The target is the chemosensory pili system protein ChpC from Pseudomonas.

Target sequence: MSQAPVAGSTAKAISSLLLPLSDRALLLPSVALAELINLCPVEPCPGAPEWYLGDIGWRELRLPLLSFETLSSGVVAAEPAAGARIAVINAIGGRPHLRFFALLVQGIPRPHKLDASLAPAGAPLAALELESAIVEGMVVRIPDLIAVEQRLADIGRI

Starting nanobody, numbered sequentially along its chain: QVQLVETGGGLVQAGGSLRLSCAASGNTFLILIMGWFRQAPGKQRELVAAIRLSGRTNYADSVKGRFTISRDNTKGSVYLQMNSLKPEDTAVYYCAAVVFGYAPSGRVYWGRGTQVTVSS

This is the structural model for those sequences.
Amino acid sequence: MSQAPVAGSTAKAISSLLLPLSDRALLLPSVALAELINLCPVEPCPGAPEWYLGDIGWRELRLPLLSFETLSSGVVAAEPAAGARIAVINAIGGRPHLRFFALLVQGIPRPHKLDASLAPAGAPLAALELESAIVEGMVVRIPDLIAVEQRLADIGRI
Amino acid sequence: QVQLVETGGGLVQAGGSLRLSCAASGNTFLILIMGWFRQAPGKQRELVAAIRLSGRTNYADSVKGRFTISRDNTKGSVYLQMNSLKPEDTAVYYCAAVVFGYAPSGRVYWGRGTQVTVSS
């Protein structure tokens, strides 16, 4: 059995995070975030797609840093806002050479407890978005992290 | 955290109908997309129909107008009504669910499949 019988909302809820981007908010499970770090030097990767912002160092690893907005919608990556951070994401695709990747976020992620009251927003979806939802009156986007990882894998030959 | 069980497969004559059901158990509120795939002998598994939490649907061109996908979000169930069946629809049909959450081999859960055979 889990820590308690399924009788309360805790057993039917999941800890999640709202990641602020320049033009949307992403909804991720909290376990997807390995660490939130301050902006750090980004090593450019000439010839990489515009959504690939470059490489960063983290815990003796070199990680790809990307703009989800650019990858998803082709928009020009926004300048980091004053509160911008780098979100290090646990990869879930099972690739031994891609255990983590990083997203540029425009502020500190906000926690949200996700439960059965989750309502779909019905908004048109951009590339690499699984669903839109309404969270506290805002439209948020649930990203397809496996597809993001595939895009990173495709360019790892560059 | 999600397990899928398909029912409703079988043998049917061309022009006939079948209704497939897939019941999900576990944290069904995490299911964002449910769908059906099929695999005929010697062919790759292909998408047949999918339905999102919002109710938005997608169909393969080969089944449009003949198949209807529907979903009961409260029960975590998805259904595929298959009408005007053709021998070309013969395949193993698999239920699939895309969930919000974190899983090592991906966020897609698969059922074991149910055989649909359409005789001429």
């Amino acid at each position: 059995m889990s820590q308690a019988p399924v009788a309360g909302s805790t057993a039917k809820a999941i800890s999640s995070l709202l990641l602020p981007l320049s033009d949307r908010a992403l909804l991720l499970p909290s376990v997807a975030l390995a660490e939130l770090i301050n902006l750090c030097p980004v090593e450019p990767c000439p010839g990489a797609p515009e959504w690939y912002l470059g490489d960063i160092g983290w815990r003796e690893l070199r990680l790809p840093l990307l703009s989800f907005e650019t990858l998803s919608s082709g928009v020009v990556a926004a300048e980091p806002a004053a509160g911008a951070r780098i979100a290090v994401i646990n990869a879930i695709g099972g690739r031994p050479h891609l255990r983590f990747f990083a997203l540029l976020v425009q502020g500190i992620p906000r926690p949200h407890k996700l439960d059965a009251s989750l309502a779909p927003a019905g908004a048109p979806l951009a590339a690499l978005e699984l669903e839109s939802a309404i969270v506290e009156g805002m439209v948020v986007r649930i990203p397809d992290l496996i597809a993001v990882e595939q895009r990173l894998a495709d360019i790892g030959r560059i | 955290q999600v397990q899928l069980v398909e029912t409703g497969g079988g043998l049917v004559q061309a022009g006939g109908s079948l209704r497939l059901s897939c019941a999900a158990s576990g944290n069904t509120f995490l299911i964002l997309i449910m769908g059906w795939f099929r695999q005929a002998p010697g062919k790759q598994r292909e998408l047949v129909a999918a339905i999102r939490l919002s109710g938005r649907t997608n169909y393969a061109d080969s089944v449009k107008g003949r198949f209807t996908i529907s979903r009961d979000n409260t029960k975590g169930s998805v259904y595929l009504q298959m009408n005007s069946l053709k021998p070309e629809d013969t395949a193993v049909y698999y239920c699939a669910a895309v969930v919000f959450g974190y899983a090592p081999s991906g966020r897609v859960y698969w059922g074991r499949g149910t055989q649909v055979t359409v005789s001429s």

All structures and outcomes here are computed, so a prediction, not an experiment, decides how each design ranks.

Round 1 changes S to A at position 105 in the binder's CDR3, where the serine only grazes target I92. The variant ranks about the same as the starting design and is not kept. Alanine makes the same marginal contact, so the hydroxyl appears to matter little in this pose.

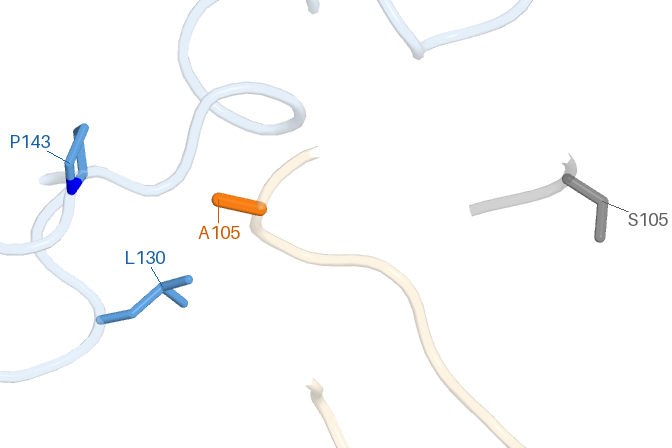
S to A at position 105 near target L130 and P143, with the old binder laid onto the new pose, the old side chain gray, the new one orange and target residues blue. The close-ups each come from a single predicted structure, whose polar contacts are dashed; the text goes by what most predictions agree on, which may be fewer bonds.

Round 2 substitutes F to M at position 100 in CDR3. The phenylalanine sits against a largely hydrophobic patch formed by target I14, S16, L27, L28, P29, L114 and I142. The calculation strongly disfavors the change. Methionine retains only L27 and P29, and binder R52 loses target L125, although binder L53 gains target E131. A flexible, unbranched chain probably cannot fill this site as the flat ring does.

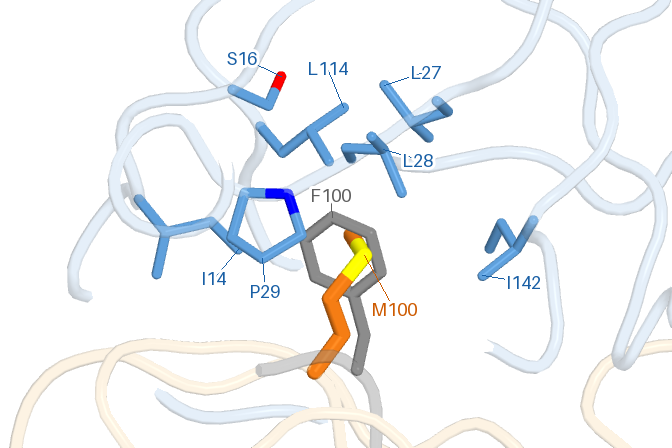
F to M at position 100, with target I14, S16, L27, L28, P29, L114 and I142.

Round 3 tries L to F at position 53 in CDR2, where the leucine rests on target P120 and its backbone hydrogen-bonds to target E131. Predicted affinity is essentially unchanged, and leucine stays. The ring touches A119, P120 and E131, but the backbone hydrogen bond is absent and binder F29 loses target K12. The gains and losses may cancel.

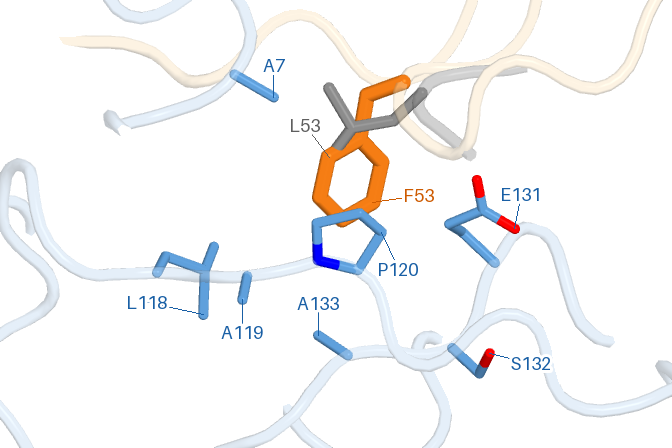
L to F at position 53, with target L118, A119, P120, E131, S132 and A133.

Round 4 makes the substitution F to D at position 100, replacing the ring that lies among target L27, L28, P29, L114 and I142. The variant ranks far worse. No reliable pose is predicted, so its contacts cannot be read. Burying a small, charged side chain in this nonpolar patch would likely be costly.

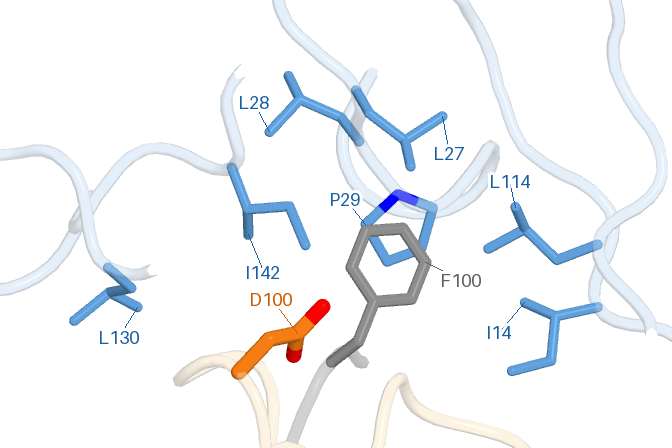
F to D at position 100, with target I14, L27, L28, P29, L114, L130 and I142.

Round 5 tests F to Q at position 100, at the same hydrophobic patch. Predicted affinity decreases sharply, and again the complex cannot be modelled with confidence. Glutamine is neutral and longer than aspartate, which suggests that avoiding a charge is not enough to replace the nonpolar ring.

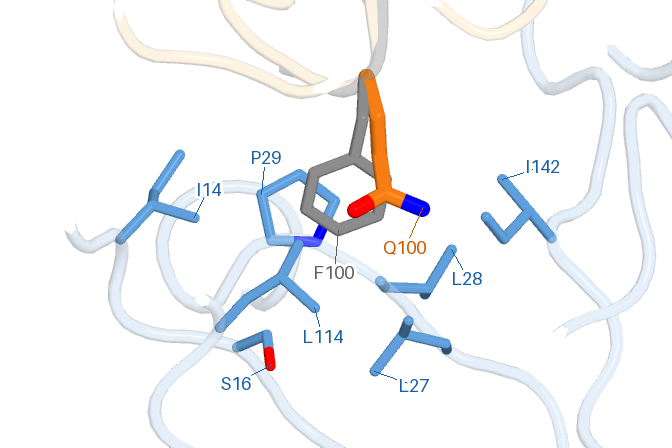
F to Q at position 100, with the variant laid onto the earlier design's pose beside target I14, S16, L27, L28, P29, L114 and I142.

Round 6 changes S to N at position 54 in CDR2, where the serine's backbone hydrogen-bonds to target E131. This substitution is heavily disfavored by the calculation, which finds no dependable pose. The larger side chain may disturb the way the loop meets E131, but there are no contacts with which to check this.

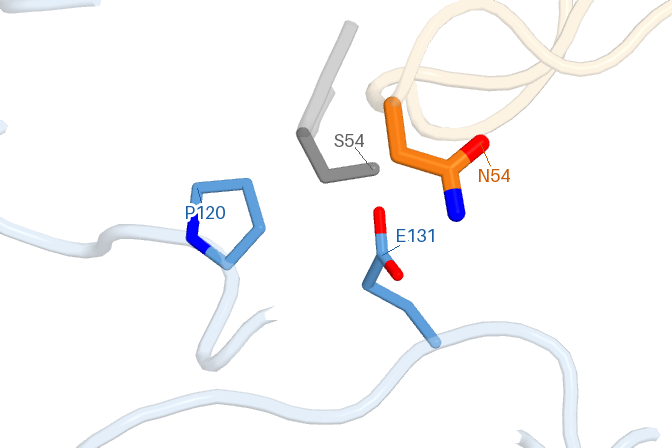
S to N at position 54, with target P120 and E131.

Round 7 substitutes R to S at position 52 in CDR2. The arginine lies against target L125 and donates a hydrogen bond to the backbone of target L130. The design ranks much worse. Serine loses both interactions and only brushes E131, and a new salt bridge from binder R56 to target E131 does not compensate. The position seems to need arginine's reach.

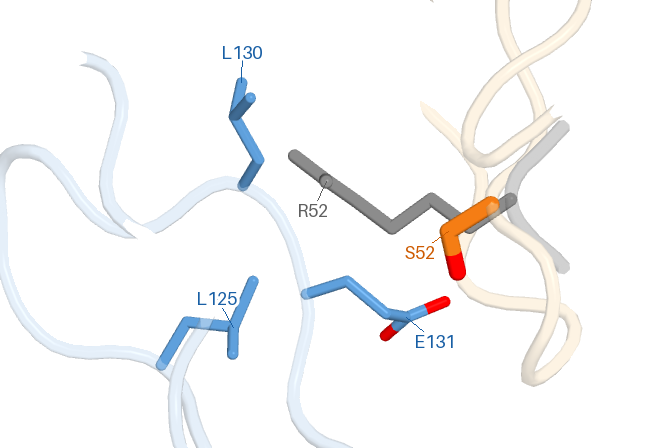
R to S at position 52, with target L125, L130 and E131.

Round 8 tries R to W at position 52, again replacing the side chain that spans target L125 and the L130 backbone. Predicted affinity decreases, and arginine is retained. Tryptophan keeps a hydrogen bond to that backbone, but the L125 contact disappears and the pose shifts. The preserved bond may explain why it costs less than serine, while the rigid ring seems unable to follow arginine's path.

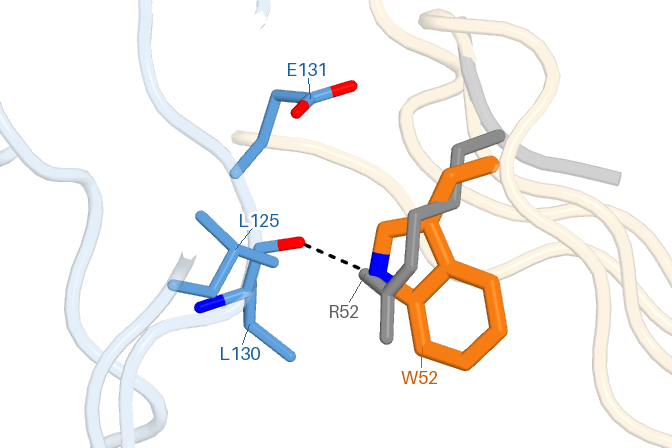
R to W at position 52, with target L125, L130 and E131.

Round 9 makes the substitution F to Y at position 100, adding a hydroxyl to the ring that contacts target L27, L28, P29 and their neighbors. The variant ranks far worse and yields no trustworthy pose. The site may have neither room nor a partner for the hydroxyl. Together with methionine, aspartate and glutamine, this suggests a need for both phenylalanine's shape and its nonpolar character.

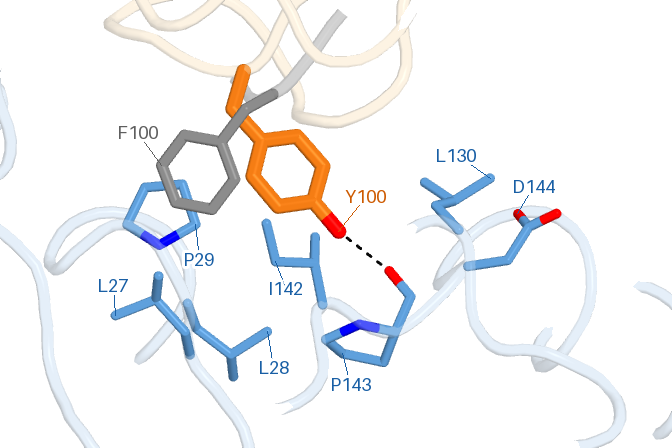
F to Y at position 100, with target L27, L28, P29, L130, I142, P143 and D144.

Round 10 changes G to I at position 106 in CDR3, where the glycine makes only slight contact with target I146. The calculation favors the substitution, and this becomes the best design so far. Isoleucine packs against L130 on a target strand. Nearby, binder Y102 trades target V31 for I14, and binder S105 gains target A32. The benefit probably comes from covering hydrophobic surface that glycine cannot reach, perhaps helped by the resettling of the loop.

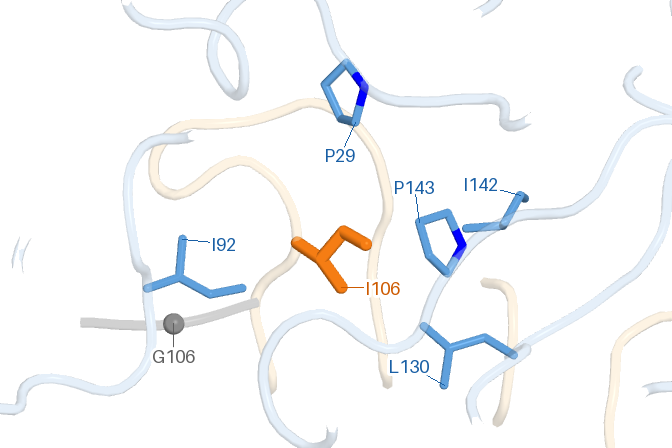
G to I at position 106, with the old binder laid onto the new pose beside target P29, I92, L130, I142 and P143.

Round 11 adds L to W at position 53 to the design carrying I106. Here the leucine touches target P120 and E131 and keeps its backbone hydrogen bond to E131. Predicted affinity increases, and the substitution is carried forward. Tryptophan preserves that bond and spreads over L118, A119 and P120 in a target loop and E131 and A133 in a strand. Binder F29 gains target L114 and L118 while losing A116, and binder L32 gains target E131. Binder L30 and F100 release target I14 and S16, respectively. The larger ring likely covers more of this surface than leucine or phenylalanine, although phenylalanine was tested before I106 was present.

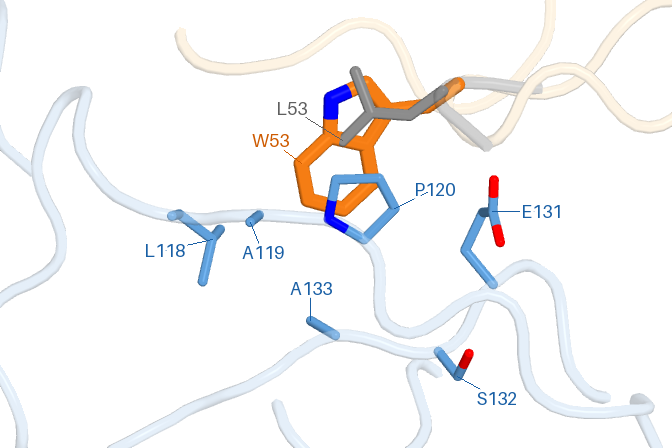
L to W at position 53, with target L118, A119, P120, E131, S132 and A133.

Round 12 substitutes F to K at position 29 in CDR1. In the best design so far, this ring contacts target K12, A13, I14, L114, D115 and L118. The variant ranks worse and is set aside. Lysine holds only I14, forming no salt bridge with D115, and binder Y102 loses target I14. A slender, charged chain is probably a poor match for this broad, partly hydrophobic surface.

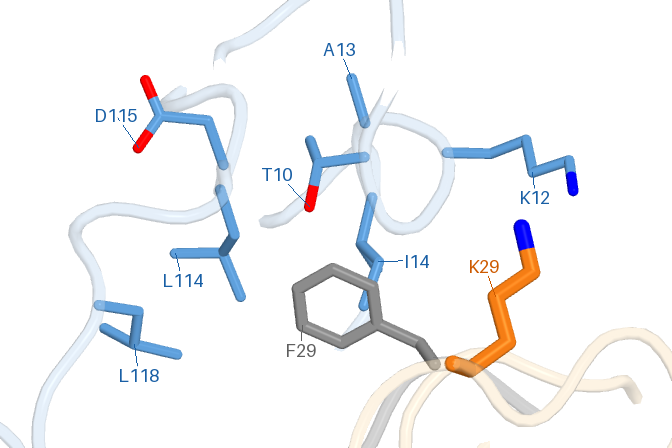
F to K at position 29, with target T10, K12, A13, I14, L114, D115 and L118.

Round 13 returns to S to A at position 105, now alongside W53 and I106, with the serine lying against target P29, V31 and A32. The design ranks better and becomes the best design so far. Alanine touches P29 and A32, while binder F29 loses target A13 and binder F100 loses target I14. The gain therefore does not come from added contacts. More likely, the residue now faces a nonpolar surface that suits a methyl group better than a hydroxyl, which would explain why the same substitution was neutral in round 1.

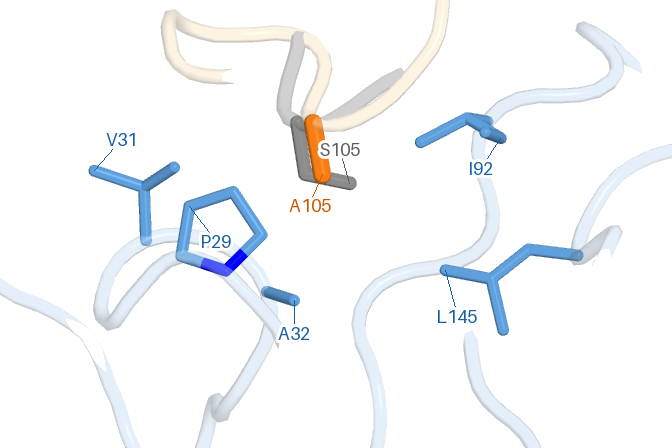
S to A at position 105, with target P29, V31, A32, I92 and L145.

Round 14 tests L to S at position 30 in CDR1, where the leucine only skims target L118. Predicted affinity decreases steeply. Serine just reaches target I14, and the changes extend across the interface: binder R52, Y102 and I106 lose target E131, I14 and L145, respectively, while binder F29 gains target A116 and binder I106 gains target I92. The residue's own contacts do not explain so large an effect, and leucine may instead support the shape of the binding loops.

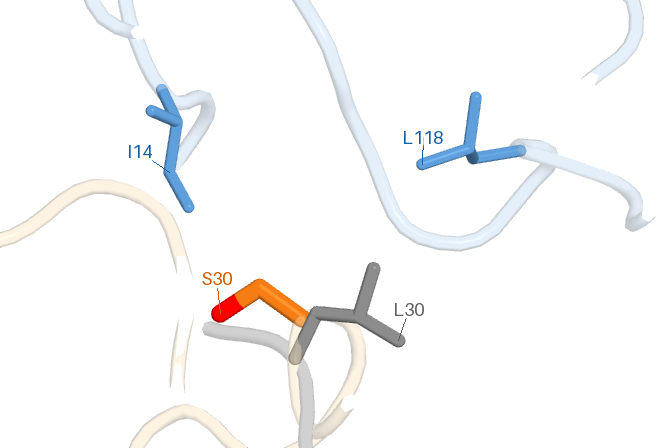
L to S at position 30, with target I14 and L118.

Round 15 changes S to D at position 54. The serine now rests on target P120 and hydrogen-bonds to target E131 through both its backbone and its side chain. The substitution is disfavored by the calculation. Aspartate touches P120 and G122, but loses the hydrogen bonds and brings a negative charge close to E131. Binder R52 also loses target E131, and binder I106 loses target L145. Repulsion probably contributes, although the result with neutral asparagine suggests that serine's small size and hydroxyl matter too.

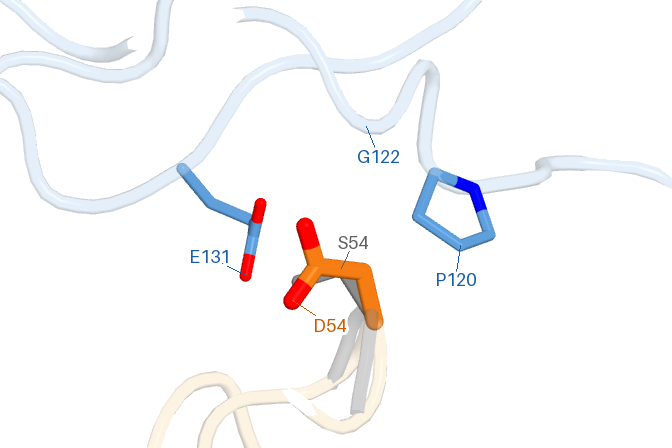
S to D at position 54, with target P120, G122 and E131.

Round 16 tries L to Y at position 32 in CDR1, where the leucine fits against target L130, E131 and I142. The variant ranks far below the best design so far. Tyrosine keeps E131 and I142 but loses L130. Binder R52 loses target E131, and binder S54 loses target P120 and its backbone bond to E131, despite new contacts from binder F29 and F100 to target A116 and I14. The bulkier ring may push CDR2 away from the target strand.

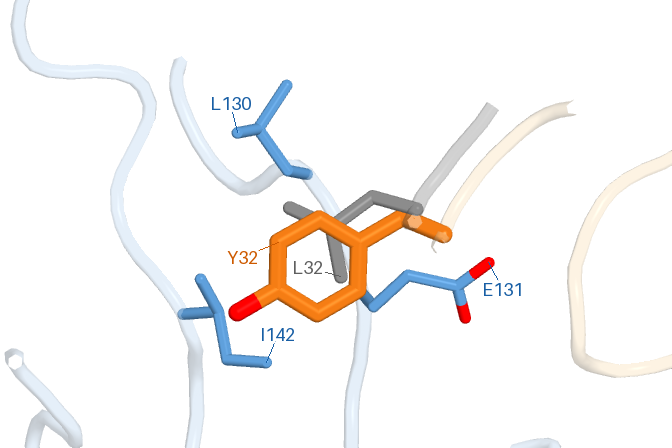
L to Y at position 32, with target L130, E131 and I142.

Round 17 substitutes G to L at position 101 in CDR3, where the glycine lightly touches target I14, P29 and V31. The calculation strongly disfavors it. Leucine merely grazes I14 and P29. Binder F100 loses target L27, binder A105 loses target A32, and binder Y102 moves from target I14 to V31. Unlike position 106, this site may need glycine's small size or backbone freedom to seat the neighboring residues.

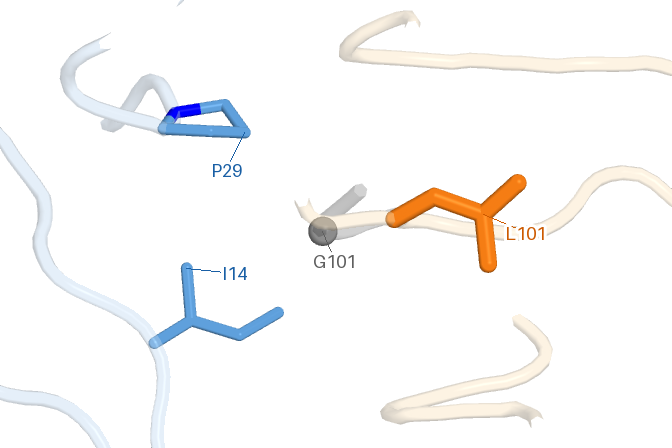
G to L at position 101, with target I14 and P29.

Round 18 makes the substitution W to A at position 53, replacing the ring that covers target L118, A119, P120, E131 and A133. Predicted affinity decreases greatly, and tryptophan stays. Alanine retains only P120 and the backbone hydrogen bond to E131. Binder F29, R52 and S54 lose target I14, E131 and P120, respectively, and scattered new contacts do not make up for this. The ring's broad coverage thus appears important even when the backbone bond survives.

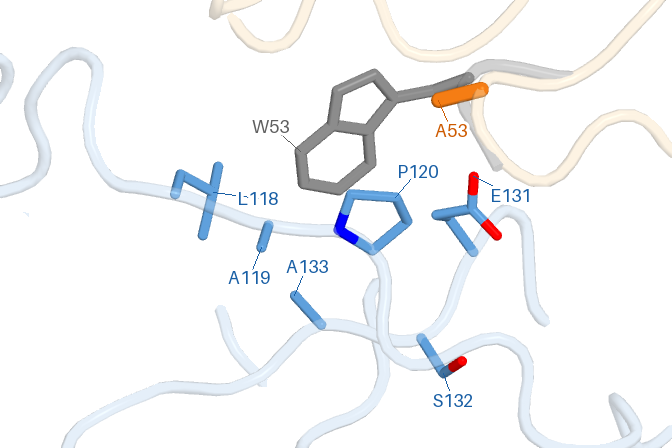
W to A at position 53, with target L118, A119, P120, E131, S132 and A133.

The best design overall comes from round 13 and carries G to I at position 106, L to W at position 53 and S to A at position 105. It ranks far better than the starting design, and its interface is predicted with confidence.

Final sequence: QVQLVETGGGLVQAGGSLRLSCAASGNTFLILIMGWFRQAPGKQRELVAAIRWSGRTNYADSVKGRFTISRDNTKGSVYLQMNSLKPEDTAVYYCAAVVFGYAPAIRVYWGRGTQVTVSS

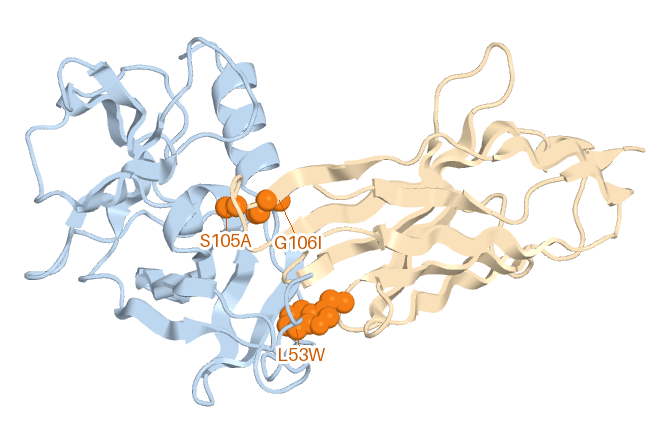
The whole final complex, with the target pale blue, the binder pale orange and the side chains that differ from the start as orange spheres.

Against ChpC, the predictions favor a binder that covers the hydrophobic surface of the target's strands and hydrogen-bonds around target L130 and E131. In CDR3, they favor phenylalanine at position 100, set against target L27, L28, P29, L114 and I142, with glycine beside it at 101. A branched hydrophobic residue at 106 covers target L130 and L145, and a small nonpolar residue at 105 suits target P29 and A32 once the loop lies against them.

In CDR2, the predictions favor arginine at 52 to reach target L125 and the L130 backbone, tryptophan at 53 to span target L118 to P120 and A133, and serine at 54 to hydrogen-bond to target E131. In CDR1, they favor phenylalanine at 29 against target I14, L114 and L118, and leucine at both 30 and 32. Binder T28, Y102 and P104 also contact the target, at K12, I14 and I92, respectively, but were not varied.

The calculation argues against polar or flexible replacements at binder position 100, even tyrosine, and against added bulk at 32 and 101. It also disfavors lysine at 29, serine or tryptophan at 52, small side chains at 30 and 53, and an acid or amide at 54 next to target E131.